# Fitting a nanobody to ribosomal protein bL27

Our target is bL27 from Salinispora tropica, a protein of the large subunit of the bacterial ribosome. Our binder is a nanobody, a single antibody variable domain.

Here is the target sequence: MAHKKGASSSRNGRDSAAQRLGVKRFGGQLVSAGEIIIRQRGTKFHPGDLVGRGGDDTLFALAAGSVQFGTKRGRKTVSIVPQQ

And here is the starting nanobody: QVQLVESGGGMVQPGGSLRLSCAASGFTLGTGSSSWVRRAPGKGPEWVSDIGEDPSDTYYADSVKGRFTISRDNAKNTLYLQMNSLKPEDTALYYCVKEIELGGSDRFSWGQGTQVTVSS

Modelled complex:
């Protein structure tokens, strides 16, 4: 049942042109290791637990689990909560 | 064929140094970003460092900042991690990680890892 809770989305501007950048996975969504969560320029979001960063600031999952957005030291963070 | 092969791990005493290498084949490391990720015993994977297409774009986890240096040699198609002032908590299996677009996949891939053990 936990798998169906990932419906909410955080996006800027519904009239934006189709962009490669942006939040690709939303809070509660299940992902597997290696999946991209956010493509960004600069670190609007910082990697939290079980999230890696590419040198182009892309954030990706290091393990399977659900995406969790949060704040740490005034910075937005993205973490993975393990599924089991 | 696309491969990432990590090497350079070993056993070292606290305060020691090691240099890890990641040799890439079947694709070019310099056309994108690369990362080091580690997995400590009994823990999940932890991002350590990354380097951009511009090799001066380097970033580090707070736990390793000032001790580890990431670099890339584009002529050798090899990623490096210089690890100094090693601590027991740095003991882990270290992975080289790269976004690989073979087949149009939008995913990050990694090799088998190289073991670093910092005793006591």
């Amino acid at each position: 049942m936990a798998h169906k809770k990932g419906a909410s989305s955080s996006r800027n501007g519904r009239d934006s042109a189709a962009q490669r950048l942006g939040v690709k996975r939303f809070g509660g969504q299940l992902v597997s290791a290696g999946e991209i969560i956010i493509r960004q320029r600069g670190t609007k979001f910082h990697p939290g637990d079980l999230v890696g960063r590419g040198g182009d600031d892309t954030l990706f999952a290091l393990a399977a689990g659900s995406v969790q957005f949060g704040t740490k030291r005034g910075r937005k963070t993205v973490s993975i909560v393990p599924q089991q | 064929q696309v491969q990432l092969v990590e090497s350079g791990g070993g056993m070292v005493q606290p305060g020691g140094s090691l240099r890890l290498s990641c040799a890439a084949s079947g694709f070019t490391l310099g056309t994108g970003s690369s990362s080091w990720v580690r997995r400590a015993p009994g823990k999940g994977p932890e991002w350590v460092s990354d380097i951009g297409e511009d090799p001066s774009d380097t970033y580090y986890a707070d736990s390793v900042k000032g001790r580890f240096t990431i670099s890339r040699d584009n002529a050798k198609n090899t990623l490096y991690l210089q690890m100094n002032s090693l601590k027991p908590e740095d003991t882990a299996l270290y992975y080289c990680v790269k976004e690989i677009e073979l087949g149009g996949s939008d995913r990050f891939s990694w090799g088998q890892g190289t073991q670093v053990t910092v005793s006591s």

Residues are numbered sequentially along each chain, rather than by an antibody scheme. Every structure and binding effect here is computed, and none is measured.

The site is a patch of short strands and loops. The target's G52, R53, G54 and G55 form a glycine-rich stretch that leads into the acidic D56. The target also offers hydrophobic side chains in I36, L50, F60 and L62, a positive charge at R39, and a loop that includes S32 to E35.

The starting nanobody meets the glycine-rich stretch with its CDR1 and CDR2 loops and its framework residue W47. Its V37, P45 and W110 cover target L62, while CDR3 reaches the target's F60, R39 and the loop around G34. Each new design is made from the best one so far, the incumbent, and judged against it.

## CDR1 and the glycine-rich stretch

We begin with S33N. Carrying this edit, the binder forms a slightly stronger predicted interaction with the target than the starting design does.

The binder's serine rests against target G54 and G55. Asparagine keeps that packing and reaches farther, touching target D56 and hydrogen bonding to its side chain and to the backbone of G55 and D56. Glycines leave their backbone accessible, so an amide is a plausible partner here. S33N goes into the incumbent.

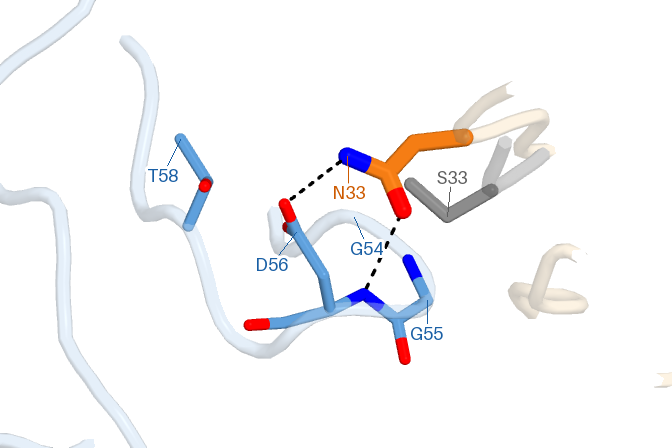
S33N beside target G54, G55, D56 and T58, with the old side chain in gray, the new one in orange and the target's residues in blue. Each close-up shows one of several predicted models, with close polar atoms joined by dashes; the text goes by what most predictions agree on, which may be fewer bonds.

Next comes N33Y/D57N/L102E, with an edit in each CDR. In the prediction, this combination renders the binder far less sticky toward the target.

The model cannot place this binder reliably, so we have only the old contacts to go on. Binder D57 and L102 have no stable partner on the target, whereas N33 is hydrogen bonded to it. That makes the bulky tyrosine a suspect, though we cannot separate the edits. The incumbent stays.

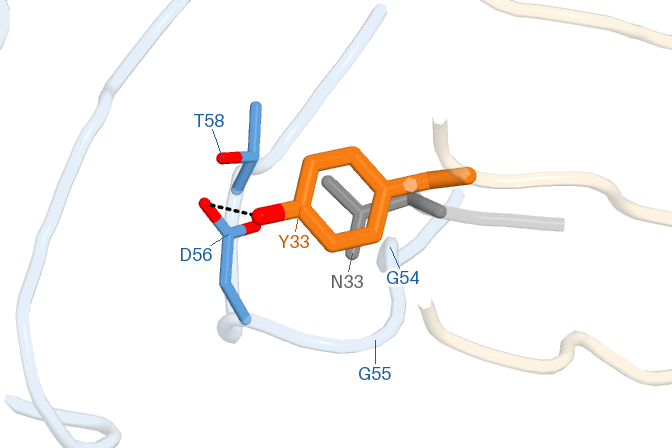
N33Y with target G54, G55, D56 and T58.

## Around the target's R39 and D56

Now take D106E, in CDR3. If the binder is given this edit, we expect it to bind the target about as well as the incumbent does.

Aspartate makes a salt bridge with target R39, and glutamate, one methylene longer, makes it too. The flexible arginine seems to accept either length. A salt bridge also appears between binder E53 and target R14, with no evident benefit. We leave the incumbent as it is.

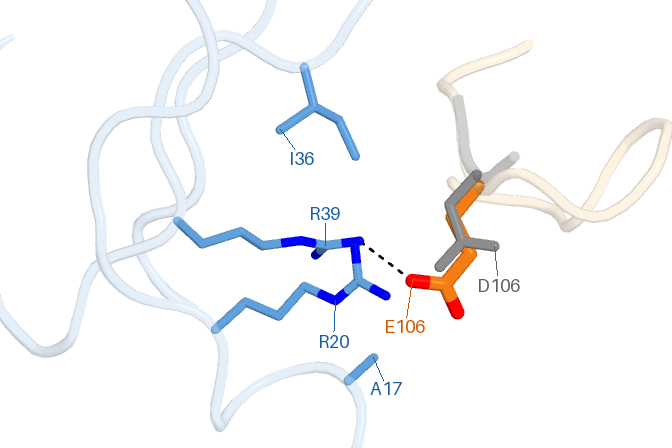
D106E with target A17, R20, I36 and R39.

What about D57N/L102E/D106E? This variant is predicted to be a far better binder than the incumbent.

Binder N57 hydrogen bonds to target D56, where the old aspartate had no lasting contact. E106 keeps the bridge to target R39, and E102, like the leucine before it, finds no regular partner. The surroundings adjust as well. Binder S34 gains a backbone-to-backbone hydrogen bond with target G54, N33 gives up its hydrogen bonds to target D56, and binder E53 replaces E99 as the acid lying near that aspartate.

Since D106E alone changes little, D57N is the likeliest contributor, but this design does not isolate it. It does show that D57N and L102E can be tolerated, which adds to our suspicion of N33Y. All three edits go forward.

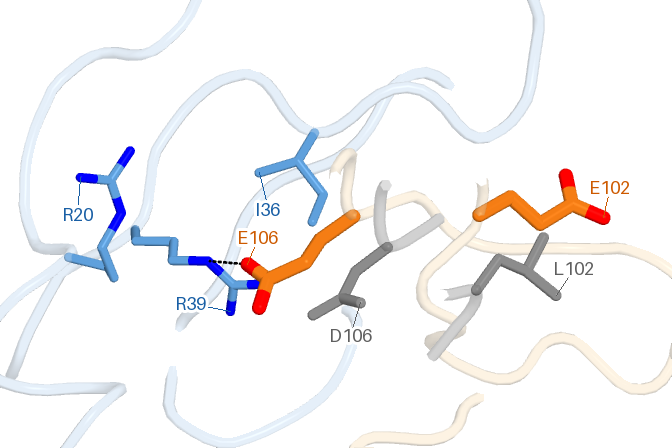
D106E and L102E with target R20, I36 and R39.

## Along the target from R53 to D56

We turn to D50Y, in CDR2. In this variant, the modelled interaction with the target is greatly weakened.

Binder D50 lies against target R53, G54 and G55 and forms a salt bridge with the arginine. With tyrosine, no dependable arrangement of the complex emerges. The edit removes a complementary charge and puts a large ring close to the target's backbone, and either could be responsible. We keep D50.

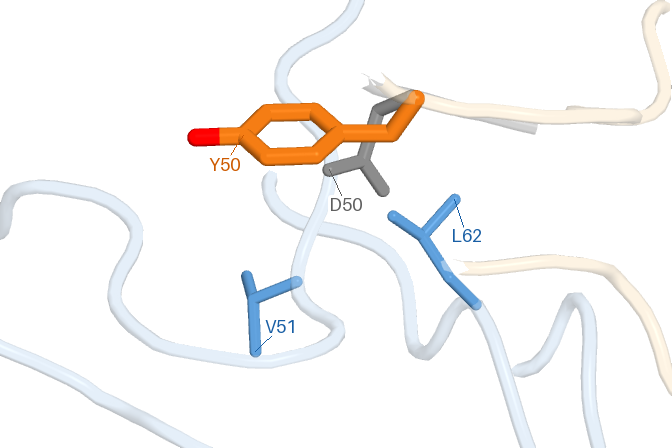
D50Y, with the old binder laid onto the new pose and target V51 and L62 drawn.

Now consider N33D. One would expect this variant to bind the target far more weakly than the incumbent.

Binder N33 touches target G54, G55 and D56 and hydrogen bonds to the G55 backbone. The aspartate version has no well-defined binding position, and since the side chains are nearly the same size, bulk is an unlikely reason. More probably, it is costly to lose the amide's hydrogen bond donor and put a negative charge beside target D56. N33 stays.

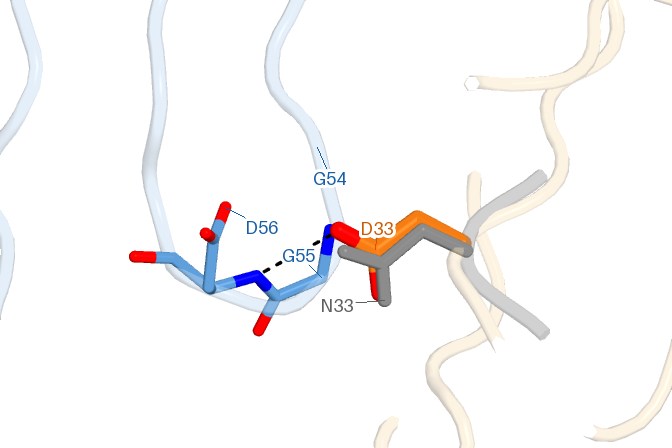
N33D beside target G54, G55 and D56, with the old binder superimposed on the new pose.

The same exchange in CDR2 is N57D, which restores the starting residue. Carrying it, the binder forms a computed interaction far weaker than the incumbent's.

Position 57 loses its hydrogen bond to target D56, and binder S34 loses its backbone pairing with target G54. Binder N33 regains its hydrogen bonds to D56, evidently without making up the difference. Here position 57 is tested alone, so we can say that the asparagine matters. It presumably suits target D56 because it can donate a hydrogen bond where another acid would be repelled. We retain N57.

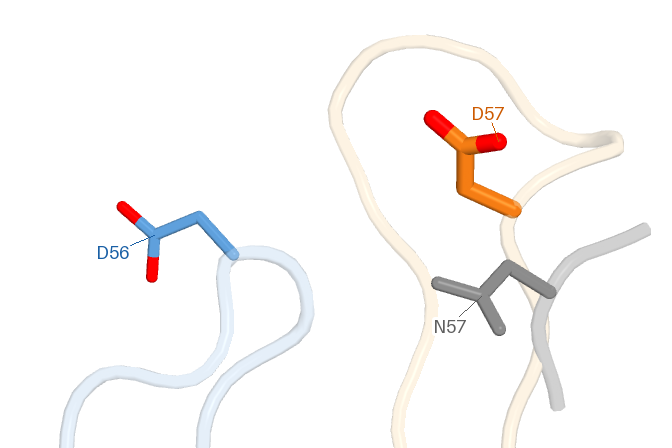
N57D with target D56.

The next design is N33D/N57D/E106L. Together, these edits are predicted to leave the binder much less sticky toward the target.

In the incumbent, these positions hydrogen bond to target G55 and D56 and form a salt bridge with target R39. The variant cannot be placed with any certainty. Each aspartate is already damaging alone, so we learn nothing separate about the leucine, although it cannot form a salt bridge. None of the edits is kept.

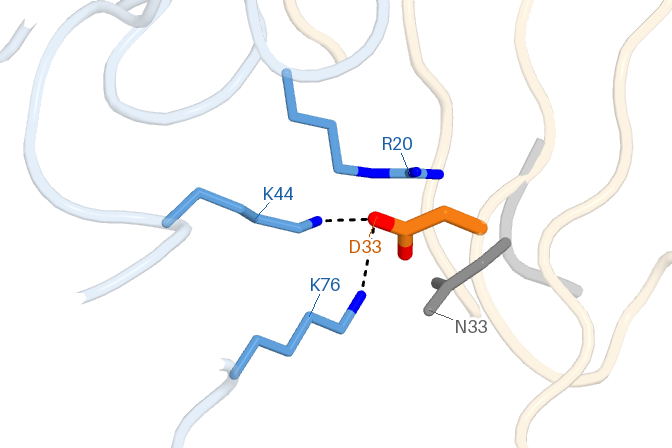
N33D, with the old binder laid onto the new pose and target R20, K44 and K76 drawn.

## CDR3 and the loop around target G34

R107E reverses a charge in CDR3. If the binder is given this edit, the prediction is that it binds the target far worse.

Binder R107 hydrogen bonds to the backbone of target A33 and leans on G34, and in the starting complex it also pairs with target E35. The glutamate variant yields no trustworthy structure of the complex. We can infer that a side chain unable to donate that hydrogen bond, and carrying the same charge as E35, suits this loop poorly. The incumbent keeps its arginine.

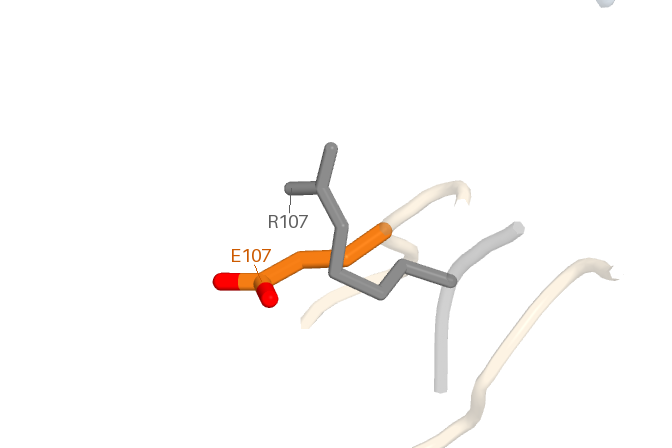
R107E, with the old binder laid onto the new pose and no target residue near enough to be drawn.

## CDR2 facing target R53 and D56

E53K reverses a charge in the other direction. This variant is modelled as a better binder than the incumbent.

Binder E53 makes a backbone hydrogen bond with target D56, but it also brings its own negative charge close to that acid. Lysine preserves the hydrogen bond and adds a salt bridge with D56. Turning a likely repulsion into an attraction is the natural explanation for the gain, and K53 joins the incumbent.

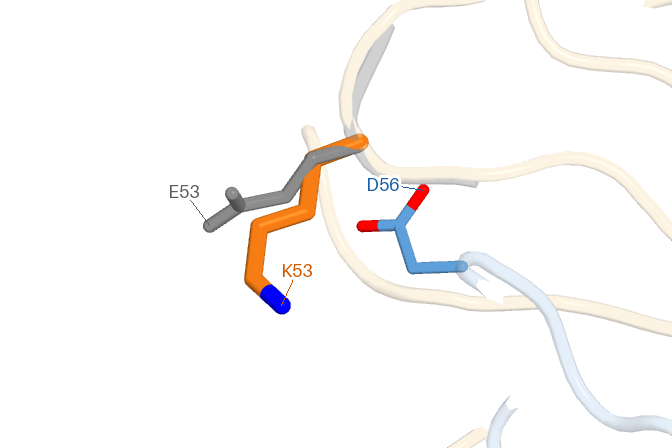
E53K with target D56.

With K53 in place, we meet D50Y again. In this variant, the predicted interaction is severely weakened.

By now binder D50 hydrogen bonds to the backbone of target G55, in addition to its packing and its salt bridge with target R53. Tyrosine once more leaves the binder without a convincing position. Seeing this in both backgrounds suggests that the small acid fits a local need, and it stays.

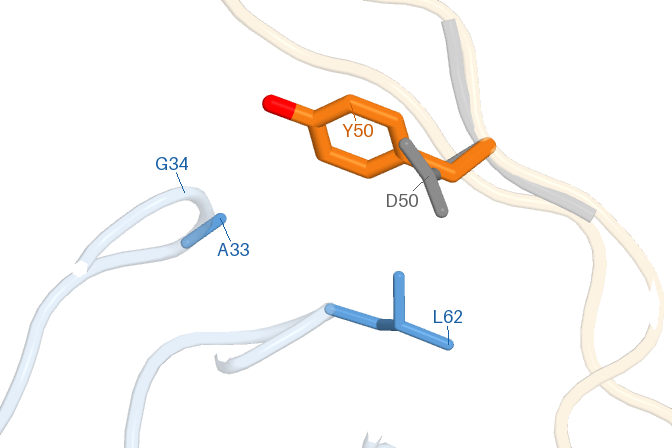
D50Y, with the old binder superimposed on the new pose and target A33, G34 and L62 drawn.

Farther along the binder comes Y59T. One would expect this variant to bind about as tightly as the incumbent.

Tyrosine lies against target R53. Threonine still touches that arginine and adds a hydrogen bond to it, while binder N33 loses its hydrogen bond to target G55 and its contact with D56. The gain and losses may offset each other. The aromatic ring seems dispensable, but with no clear advantage to threonine, Y59 remains.

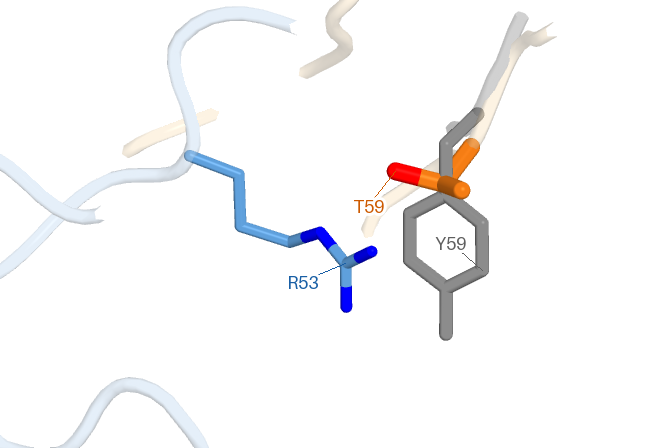
Y59T with target R53.

Now we revisit N57D, this time alongside the binder's K53. Carrying the edit, the binder forms a much weaker predicted interaction than the incumbent.

As before, position 57 lets go of target D56, and the backbone bond from binder S34 to target G54 disappears. Binder K53 also loses its backbone hydrogen bond with D56. Binder N33 recovers its bonds to D56 and P45 touches target A63, but neither these contacts nor the lysine's positive charge seem to compensate. N57 is retained.

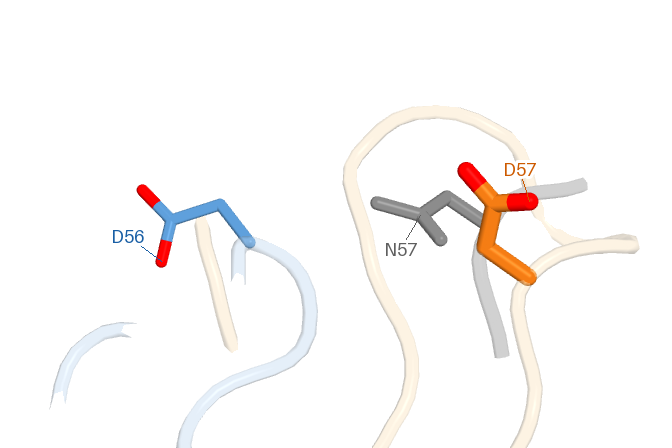
N57D shown with target D56.

Then there is I51N. By computation, this edit makes the binder less sticky toward the target.

Both isoleucine and asparagine only graze target G54 and G55. Elsewhere, binder E99 even gains contact with target I36, and E106 with target A18, so the contacts do not explain the loss. Isoleucine at this position usually faces into an antibody domain, and it may help support CDR2, but that is conjecture. We keep I51.

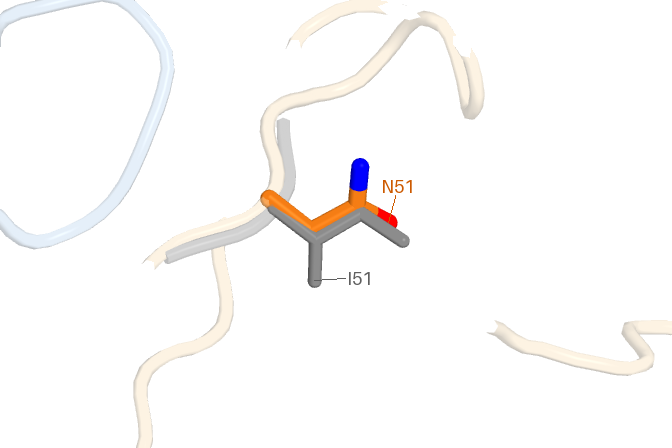
I51N, with no target residue close enough to be drawn.

## CDR1 and the target's backbone

Back in CDR1, we have T28S/G32L/N33Y. Given these edits, the binder is expected to bind the target far worse than the incumbent.

Binder positions 28 and 32 have no consistent contact before or after. Y33 does fit against target G55 and D56, but it lacks asparagine's hydrogen bond to the G55 backbone. Binder S34 and S35 lose their hydrogen bonds to the backbone of target G54 and R53, and W47 comes away from target G52.

New contacts form elsewhere: binder E101 makes a salt bridge with target R20, E106 touches that same arginine, and W110 meets target A33. They apparently cannot replace the hold on the glycine-rich stretch. Tyrosine is again a suspect, yet it is never tested alone, and replacing the flexible G32 could also reshape the binder's loop. The incumbent stands.

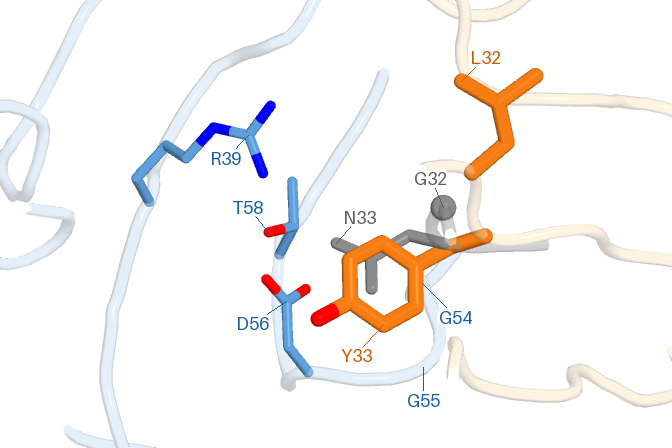
N33Y and G32L with target R39, G54, G55, D56 and T58.

## The interface as a whole

The best design overall carries S33N/E53K/D57N/L102E/D106E. Its interface is modelled with confidence, and it is predicted to bind far better than the starting nanobody.

Here is its sequence: QVQLVESGGGMVQPGGSLRLSCAASGFTLGTGNSSWVRRAPGKGPEWVSDIGKDPSNTYYADSVKGRFTISRDNAKNTLYLQMNSLKPEDTALYYCVKEIEEGGSERFSWGQGTQVTVSS

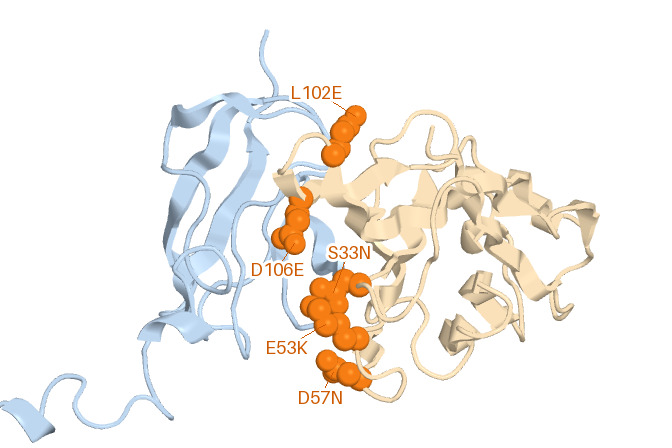
The whole final complex, with the target in pale blue, the binder in pale orange and the side chains that differ from the start as orange spheres.

So what does this target want from a binder? The predictions favor close hydrogen bonding along its backbone from R53 to G55, supplied here by the binder's N33, S34, S35, W47 and D50. Around target D56, they favor neutral amides at binder positions 33 and 57 and a positive side chain at 53. They also favor a small acid at binder position 50, facing target R53, and arginine at 107, against the target's A33 and G34.

Binder E99 and E106 pair with target R39, and either acid serves at 106. Position 59 accepts tyrosine or threonine, while L102E has no demonstrated benefit of its own. The binder's V37, P45, V97, F108 and W110 cover the target's hydrophobic patch, though no edit tests them.

As for what to avoid, the predictions argue against an acid at binder positions 33, 57 or 107, tyrosine at 50 and probably at 33, and asparagine in place of I51. Above all, they favor keeping the hold on the glycine-rich backbone while offering target D56 hydrogen bond donors and a positive charge.